# Fitting an antibody to a charged surface on a limpet protein

This site mixes acidic and basic side chains with exposed backbone and a short hydrophobic stretch of helix. A binder must cover it while compensating the polar groups that it takes away from water. The target is a lipocalin/cytosolic fatty-acid binding domain-containing protein from Patellogastropoda, the true limpets, and the binder is an antibody Fv. All structures and binding effects here come from calculation, not experiment.

Target sequence, possibly a single domain: MAALIGKWKKETTDNLGPLMDKMGISDQAKQMISNSNPTVEISQNGDTWNFITTIGDKNRDIKFKLGEEFENNALNGETVKSVITLEGDSMVEKFDWRGKTVTITRKVVDGKLVSTMSTDGVTAVFTLVRNC

Starting Fv: VH: QVQLQQSGAELARPGASVKLSCKASGYTFTGWSISWVKQRTGQGLEWIGENYPKWDSAYHNEKFRGKATLTADKSSSTAYVQLSSLTSEDSAVYFCARPSFLAALAYWGQGTLVTVSA VL: DVLMTQTPLSLPVSLGDQASISCRSSQSLLVSSGNNLLEWYLQKPGQSPKLLIYKASNRESGVPDRFSGSGSGTDFTLKISRVEAEDLGVYYCFQFLEQPFTFGGGTKLEIK

The two are predicted to dock like this:
């Protein structure tokens, strides 16, 4: 899991539109989400993980411990309660959003951070590269 | 504590517009959607749509297309519904509501009465 | 759109009676997580609606245990085991499976 640590920048997305449809995201919000260029800094201090997401001059700082519930946001910005665990070589986040289970996986593959988001049988893939 | 405080009653003429407000407090405004619900006197509830403050966007129920416009102002933590081209059909109480972690409409404002009189 | 049909439209009762209200949806509200995206609300005269039941069967905090929700898929029931005066008002079911979200037509619980 040390491979996740570092600074990452969005490169590509795949199947994001269908996922956003499944999550009831408005057409305007879809455009804003699709056009965003987030960076993510992942770090660990002891048993506490830190994800800092930055879009322009705004950032979001999330701290969590594996297996312990913490607050996060769904794609439409709504607050959710998440748990993150390790499953094999993947970091797996799960939360309930409007009664649906949303699953996010994060894994380093060939030096890139590959993140998936899935609900109701639809999966989107986000690929991020190192941001030095 | 979560609180949704709505603006006062409106008296309007046919053809005018009104803008109703829903001031949110007790939580991070951009972390939750705001729904709007219409109720004509002695009638049922109709969902107008929901606003997503994080994205400055909204979903509008097609029944209210051209009638209701949902907006928000993040700096004042206030959601709005603007009603245009008013008719007697628009005379109603309008509620705002916010979800919880578990439910879609967990917290409700007190409602705003709109009266459209010829 | 998902159509929500509530019956009865009016339900006259005596205090202490059991009451049963039906809600039917035009589509299944059951999602793959196992939840039904159905809620029940009570609106007392002159008040805002108040959440009673979420996910078809879970009582909201502060709701008395004489209220129970049941059903799955397209057929849902709200029961009140012993009606009290504060239970009078209009009951609505509500779906949030897909937008536009929709309410049932309402059931007025009133004294005979």
């Amino acid at each position: 899991m040390a491979a996740l640590i570092g600074k990452w920048k969005k490169e590509t997305t795949d199947n994001l539109g269908p996922l956003m449809d499944k999550m009831g995201i408005s057409d305007q919000a879809k455009q804003m989400i699709s056009n965003s260029n987030p960076t993510v800094e992942i770090s660990q201090n002891g048993d506490t993980w830190n994800f800092i997401t930055t879009i322009g001059d705004k950032n979001r700082d999330i701290k969590f411990k594996l297996g312990e519930e913490f607050e996060n946001n769904a794609l439409n910005g709504e607050t959710v309660k998440s748990v993150i665990t390790l499953e094999g070589d993947s970091m797996v986040e799960k939360f309930d959003w409007r009664g649906k289970t949303v699953t996010i996986t994060r894994k380093v593959v060939d030096g890139k951070l590959v993140s998936t988001m899935s609900t109701d049988g639809v999966t989107a893939v986000f690929t991020l590269v190192r941001n030095c | 504590q979560v609180q949704l405080q709505q603006s006062g009653a409106e008296l309007a003429r046919p053809g005018a517009s009104v803008k109703l407000s829903c001031k949110a407090s007790g939580y991070t405004f951009t972390g939750w959607s705001i729904s709007w619900v219409k109720q004509r006197t002695g009638q049922g509830l109709e969902w107008i749509g929901e606003n997503y403050p994080k994205w400055d966007s909204a979903y509008h129920n097609e029944k209210f297309r051209g009638k209701a416009t949902l907006t928000a102002d993040k700096s004042s933590s206030t959601a709005y519904v603007q009603l245009s081209s008013l008719t007697s059909e628009d005379s109603a109480v309008y509620f705002c509501a916010r979800p919880s972690f578990l439910a879609a409409l967990a917290y409700w404002g007190q409602g705003t009465l709109v009266t459209v009189s010829a | 759109d998902v159509l929500m049909t509530q019956t009865p439209l009016s339900l006259p009762v005596s205090l202490g009676d059991q009451a049963s209200i039906s809600c039917r949806s035009s589509q299944s509200l059951l999602v793959s997580s196992g939840n039904n995206l159905l809620e029940w609300y009570l609106q007392k005269p002159g008040q805002s609606p108040k959440l009673l039941i979420y996910k078809a069967s879970n009582r909201e905090s502060g709701v008395p245990d004489r209220f129970s929700g049941s059903g799955s898929g397209t057929d849902f029931t709200l029961k009140i085991s012993r009606v009290e005066a504060e239970d009078l008002g209009v009951y609505y079911c509500f779906q949030f499976l897909e937008q536009p979200f929709t309410f049932g037509g309402g059931t007025k619980l009133e004294i005979k």

Heavy- and light-chain residues carry the prefixes H: and L:, while target residues have none. Numbering runs sequentially along each chain. Each trial is compared with the template, the best design so far.

## The Glu78 strand and the flanking loops

Trial 1 combines H:Ser33→Ala with H:Ala104→Leu, and computed binding goes up. The serine hydrogen-bonds to Glu78 and Arg98, whereas alanine rests against Glu78 and bonds to it through the backbone. H:Leu104 reaches Arg98, which the shorter alanine does not, although the salt bridge from L:Lys55 to Asp96 is lost. Covering the arginine's hydrocarbon stem may help, but neither replacement is tested alone. Both enter the template.

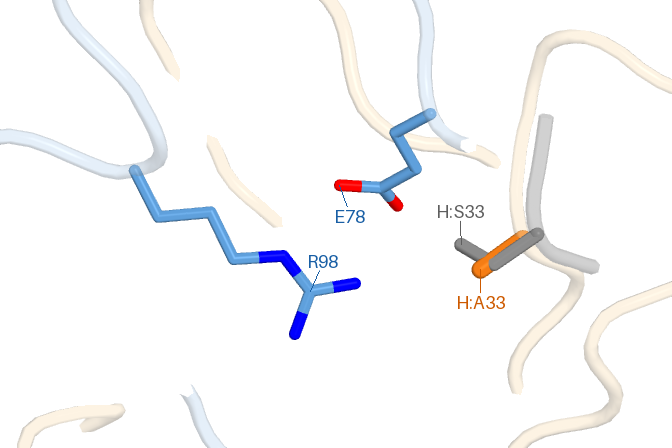
H:Ser33→Ala beside Glu78 and Arg98, with the old side chain gray, the new one orange and target residues blue. Each close-up shows one of several predicted models, with close polar atoms joined by dashes; the discussion ignores those that don't recur across predictions.

Trial 2 makes H:Ser57→Arg, L:Ser33→Glu and L:Asn35→Lys, and scores far below the template. Beforehand, H:Ser57 touches Gln28, and both light-chain residues hydrogen-bond to the Gly99 backbone. The variant has no reliable pose, so its contacts cannot be read. Long, charged side chains may fit these close approaches poorly, but none can be singled out.

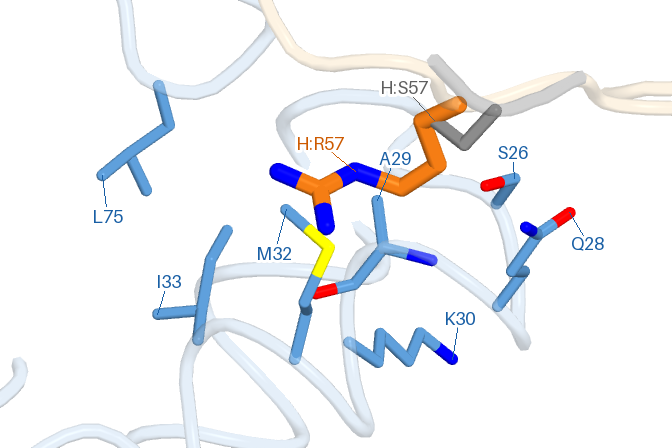
H:Ser57→Arg overlaid on the template's pose, near Ser26, Gln28, Ala29 and Met32.

Trial 3, H:Ser57→Ala, is predicted to be tolerated, with no clear gain. Alanine lies against Gln28 as serine does, suggesting that the hydroxyl is dispensable. The L:Lys55 salt bridge reappears, but the template keeps serine.

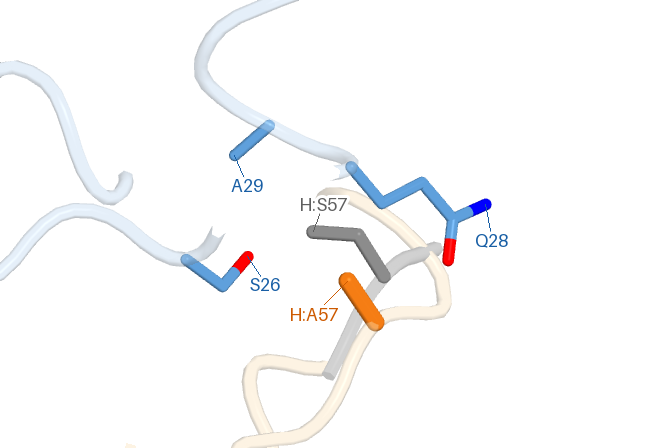
H:Ser57→Ala next to Ser26, Gln28 and Ala29.

Trial 4, L:Ser33→Val, is inferior by the score. Serine bonds to the Gly99 backbone and touches Lys100, while valine makes no lasting contact. L:Val31 also leaves Lys100. The likely cost is giving up a hold on this loop with nothing in exchange, and serine stays.

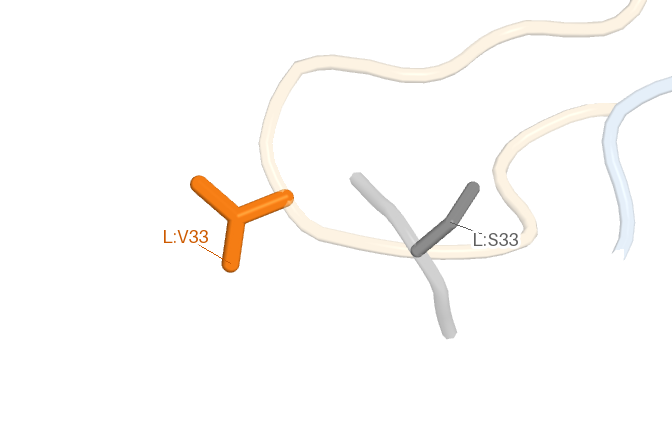
L:Ser33→Val with the template overlaid on the new pose, and no target residue near enough to draw.

## The CDR-H2 tip and the light-chain rim

In trial 5, H:Lys54→Tyr is predicted to be advantageous. Lysine touches only Gly77. Tyrosine keeps that contact, lies against Lys58 and gains a backbone hydrogen bond with it, and H:Trp55 now meets Lys58 too. With Lys58 and Arg60 nearby, a neutral ring probably suits this patch better than another positive charge. Tyrosine joins the template.

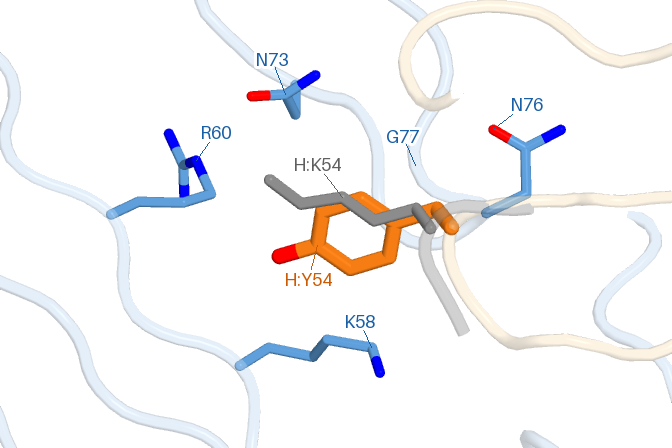
H:Lys54→Tyr among Lys58, Arg60, Asn76 and Gly77.

Trial 6 brings H:Gly31→Glu, H:Tyr52→Asp and L:Phe101→Tyr, and computed binding goes down sharply. The pose shifts, and none of the new residues holds a stable contact. Gone are the backbone bonds from H:Gly31 to Thr79, the contacts of H:Tyr52 with Gly24 and Ser26, and the faint touch of L:Phe101 on Arg98. Two added carboxylates near the Glu78 strand may be hard to accommodate, though their effects are not separated. The set is dropped.

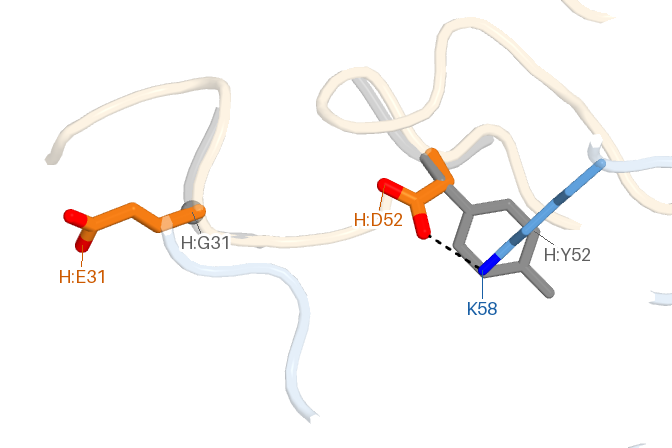
H:Gly31→Glu and H:Tyr52→Asp, with the template overlaid on the new pose and Lys58 drawn.

Trial 7 pairs L:Leu37→Ala with L:Leu97→Ile and scores below the template. Alanine no longer reaches Gly99, while position 97 only grazes Lys100 with either side chain. Lost cover over Gly99 is the more visible explanation, and new contacts from L:Ser32 to Asp120 apparently do not compensate. Both leucines stay.

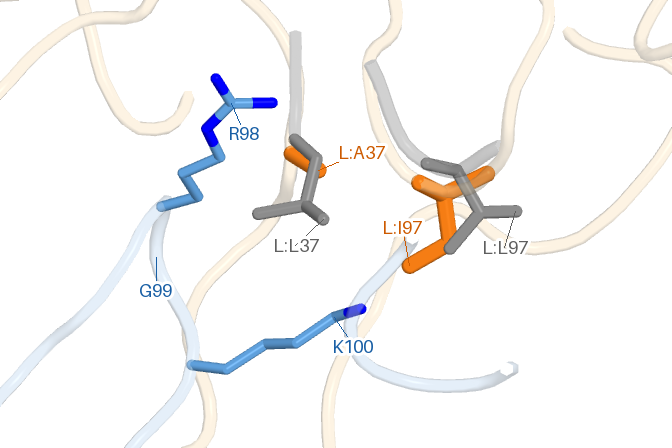
L:Leu37→Ala and L:Leu97→Ile beside Arg98, Gly99 and Lys100.

Trial 8 makes H:Tyr54→Phe, H:Ser57→Ala and H:Leu102→Ser, and is superior by the score. Phenylalanine lacks the backbone bond to Lys58 but spreads across Lys58, Arg60 and Gly77. H:Ala57 gives up a hydrogen bond to Ser26 and touches Ala29 as well as Gln28. Position 102 has no persistent contact before or after.

Nearby, H:Tyr52 gains Ala29 and Asn76, while H:Trp55 trades Ala29 and Lys58 for Ser36. The loop may be seating better as a whole. H:Ala57 alone makes little difference in trial 3, so the gain may lie in the other replacements or in the combination. All three are carried forward.

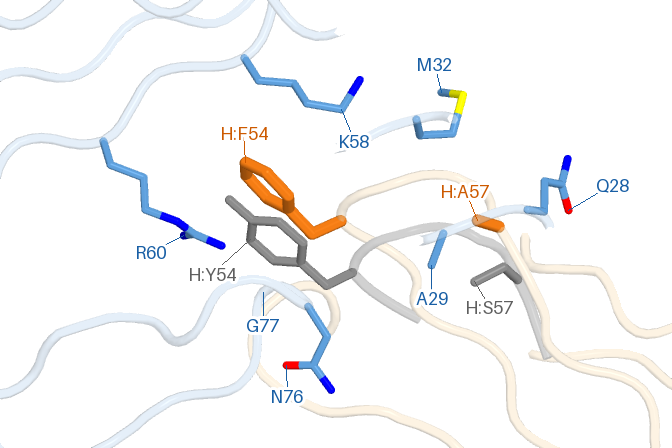
H:Tyr54→Phe and H:Ser57→Ala with Gln28, Ala29, Lys58, Arg60 and Gly77.

## CDR-L1 beside Gly99 and Asp120

Trial 9, L:Ser32→Ala, leaves computed binding about level. Serine's hydrogen bonds to Asp120 disappear, though alanine still touches that residue. Bonds at the rim compete with water, which may explain their small net worth. The template is unchanged.

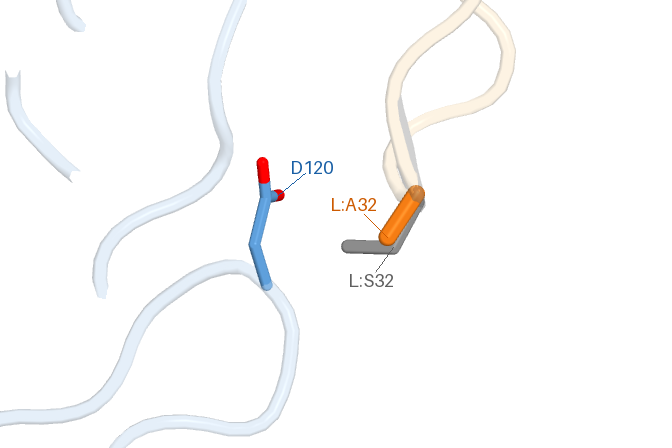
L:Ser32→Ala next to Asp120.

In trial 10, L:Ser33→Tyr is predicted to be tolerated. The bond to the Gly99 backbone goes, and the ring settles against Thr101. Unlike valine, tyrosine finds a substitute contact, which may be why it breaks even. Serine is retained.

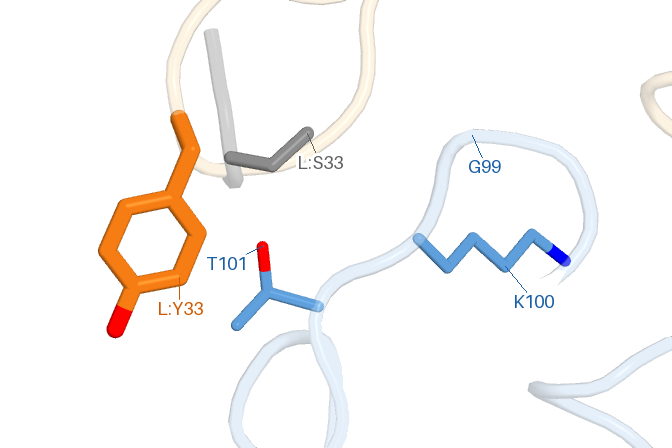
L:Ser33→Tyr beside Gly99, Lys100 and Thr101.

## Around Glu78 and Arg98, and out to the edges

Trial 11 joins H:Ala33→His to H:Phe101→Asp and is predicted to be severely damaging. Histidine keeps alanine's contacts with Glu78 and adds hydrogen bonds to Asn76 and Arg98. Aspartate, however, only brushes Lys81, where phenylalanine covers Thr79, Val80 and Lys81. Losing that nonpolar cover is a plausible cause, though histidine may also crowd the centre. The extra bonds do not save the pair, which is discarded.

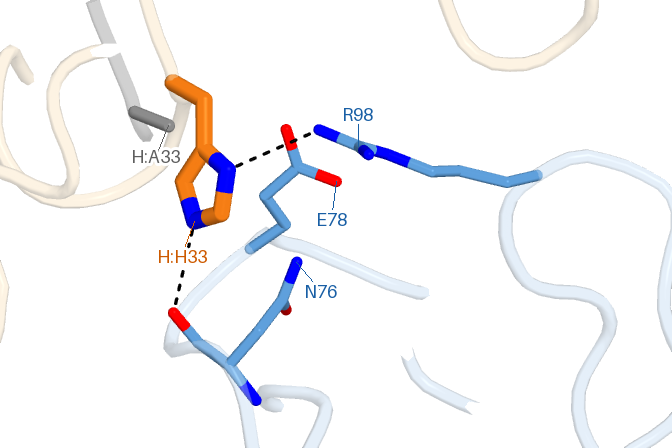
H:Ala33→His among Asn76, Glu78 and Arg98.

With H:Glu50→Leu, L:Val31→Thr and L:Phe96→Tyr, trial 12 scores far below the template. Leucine cannot form the glutamate's salt bridge to Arg98, and both position 96 and H:Leu104 lose contact with that arginine. L:Thr31 exchanges valine's contact with Lys100 for a bond to the Gly99 backbone. Stripping Arg98 of its counter-charge and its cover is the likeliest cause, although no replacement is isolated. None is kept.

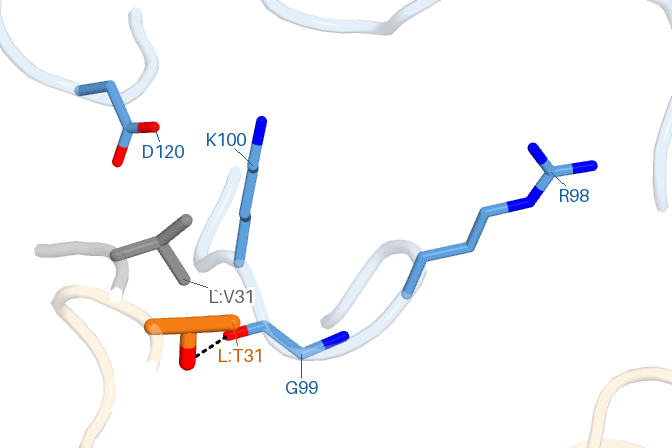
L:Val31→Thr near Arg98, Gly99, Lys100 and Asp120.

Trial 13 makes H:Ala33→Gly, H:Ala57→Ser and H:Phe101→Tyr, and computed binding goes down. Glycine keeps the backbone bond to Glu78 but has no methyl to rest against it. Serine bonds to Ser26 and loses Ala29, while tyrosine preserves the ring's contacts and adds a bond to Glu71. H:Tyr52 also leaves Ala29 and Asn76, and H:Phe54 leaves Arg60. Looser packing may outweigh the new bonds, and the template stands.

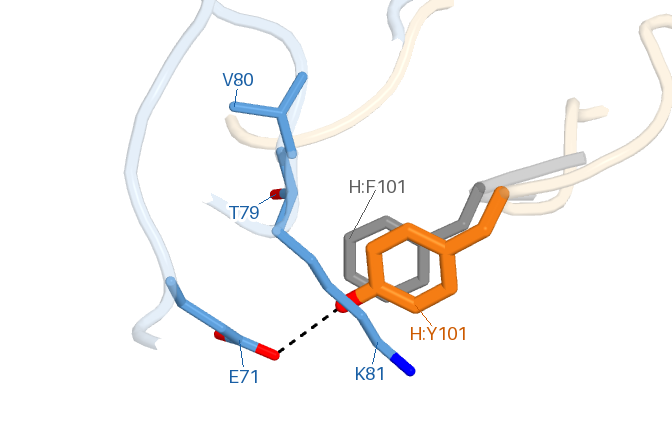
H:Phe101→Tyr with Glu71, Thr79, Val80 and Lys81.

Trial 14, H:Tyr59→His with L:Val31→Lys, scores about level with the template. Histidine replaces tyrosine's packing on Asp27 with hydrogen bonds to Ser26 and Asp27. Lysine exchanges valine's contact with Lys100 for a salt bridge to Asp120, while L:Ser32 loses its packing and backbone bond there. This looks like an even trade, and neither is adopted.

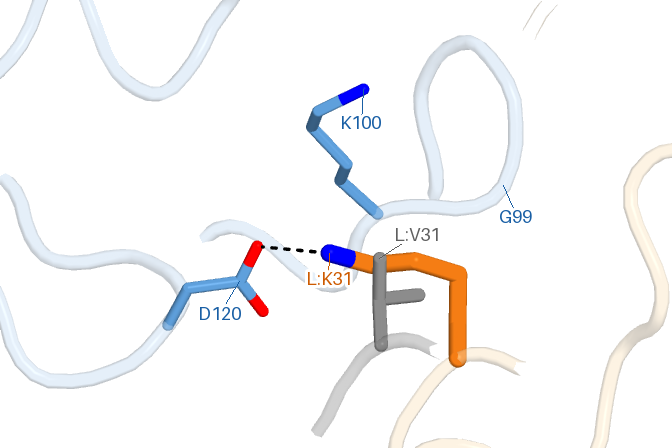
L:Val31→Lys beside Gly99, Lys100 and Asp120.

In trial 15, H:Ala33→Gly with H:Ala57→Ser is inferior by the score and is not kept. As in trial 13, packing on Glu78 goes, serine trades Ala29 for Ser26, and H:Tyr52 and H:Phe54 lose the same contacts. The pair therefore lowers predicted binding without H:Tyr101. Since serine and alanine at 57 are about equal in trial 3, glycine is the stronger suspect, though that comparison uses an earlier template.

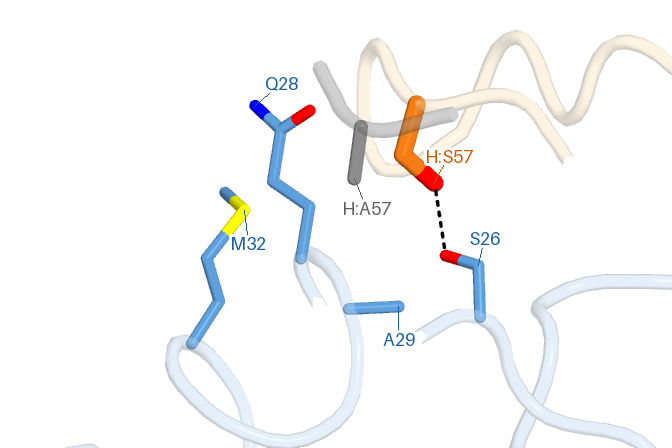
H:Ala57→Ser near Ser26, Gln28, Ala29 and Met32.

## The whole interface

The best design is the template from trial 8, which scores far above the start and has a confidently predicted interface. It carries H:Ser33→Ala, H:Lys54→Phe, H:Ser57→Ala, H:Leu102→Ser and H:Ala104→Leu, with the light chain unchanged.

Its sequence: VH: QVQLQQSGAELARPGASVKLSCKASGYTFTGWAISWVKQRTGQGLEWIGENYPFWDAAYHNEKFRGKATLTADKSSSTAYVQLSSLTSEDSAVYFCARPSFSALLAYWGQGTLVTVSA VL: DVLMTQTPLSLPVSLGDQASISCRSSQSLLVSSGNNLLEWYLQKPGQSPKLLIYKASNRESGVPDRFSGSGSGTDFTLKISRVEAEDLGVYYCFQFLEQPFTFGGGTKLEIK

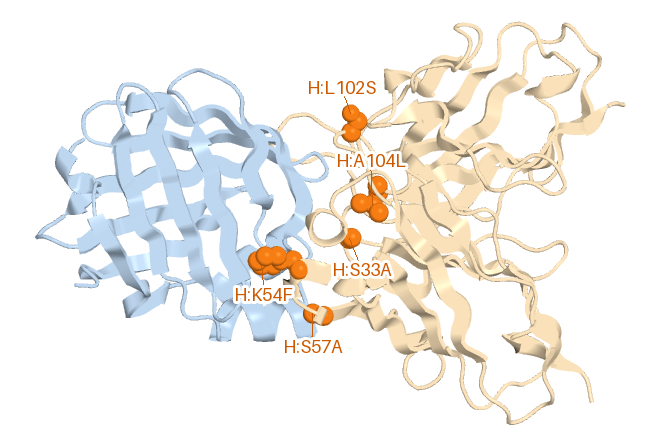
The final complex, with the target pale blue, the binder pale orange and side chains that differ from the start as orange spheres.

Along the central strand, the predictions favor a close fit: H:Gly31 bonded to Thr79, alanine at H:33 against Glu78, and an aromatic ring at H:101 over Thr79, Val80 and Lys81. They favor giving Arg98 both a counter-charge, H:Glu50, and nonpolar neighbours, H:Leu104 and L:Phe96. These preferences rest on grouped replacements.

The clearest single preference is for a neutral aromatic ring over lysine at H:54, beside Lys58 and Arg60. Around it, the favored design sets H:Tyr52 against Ala29 and Asn76, H:Trp55 against Met32 and Ile33, and a small residue at H:57.

On the light chain, the predictions favor staying in touch with the Gly99 region through L:Asn35, L:Leu37 and either serine or tyrosine at L:33, rather than valine. The rim near Asp27 and Asp120 appears more permissive. The changes to avoid are those that leave Arg98 unpaired, put charges in place of small or aromatic contact residues, or give up close packing for extra hydrogen bonds.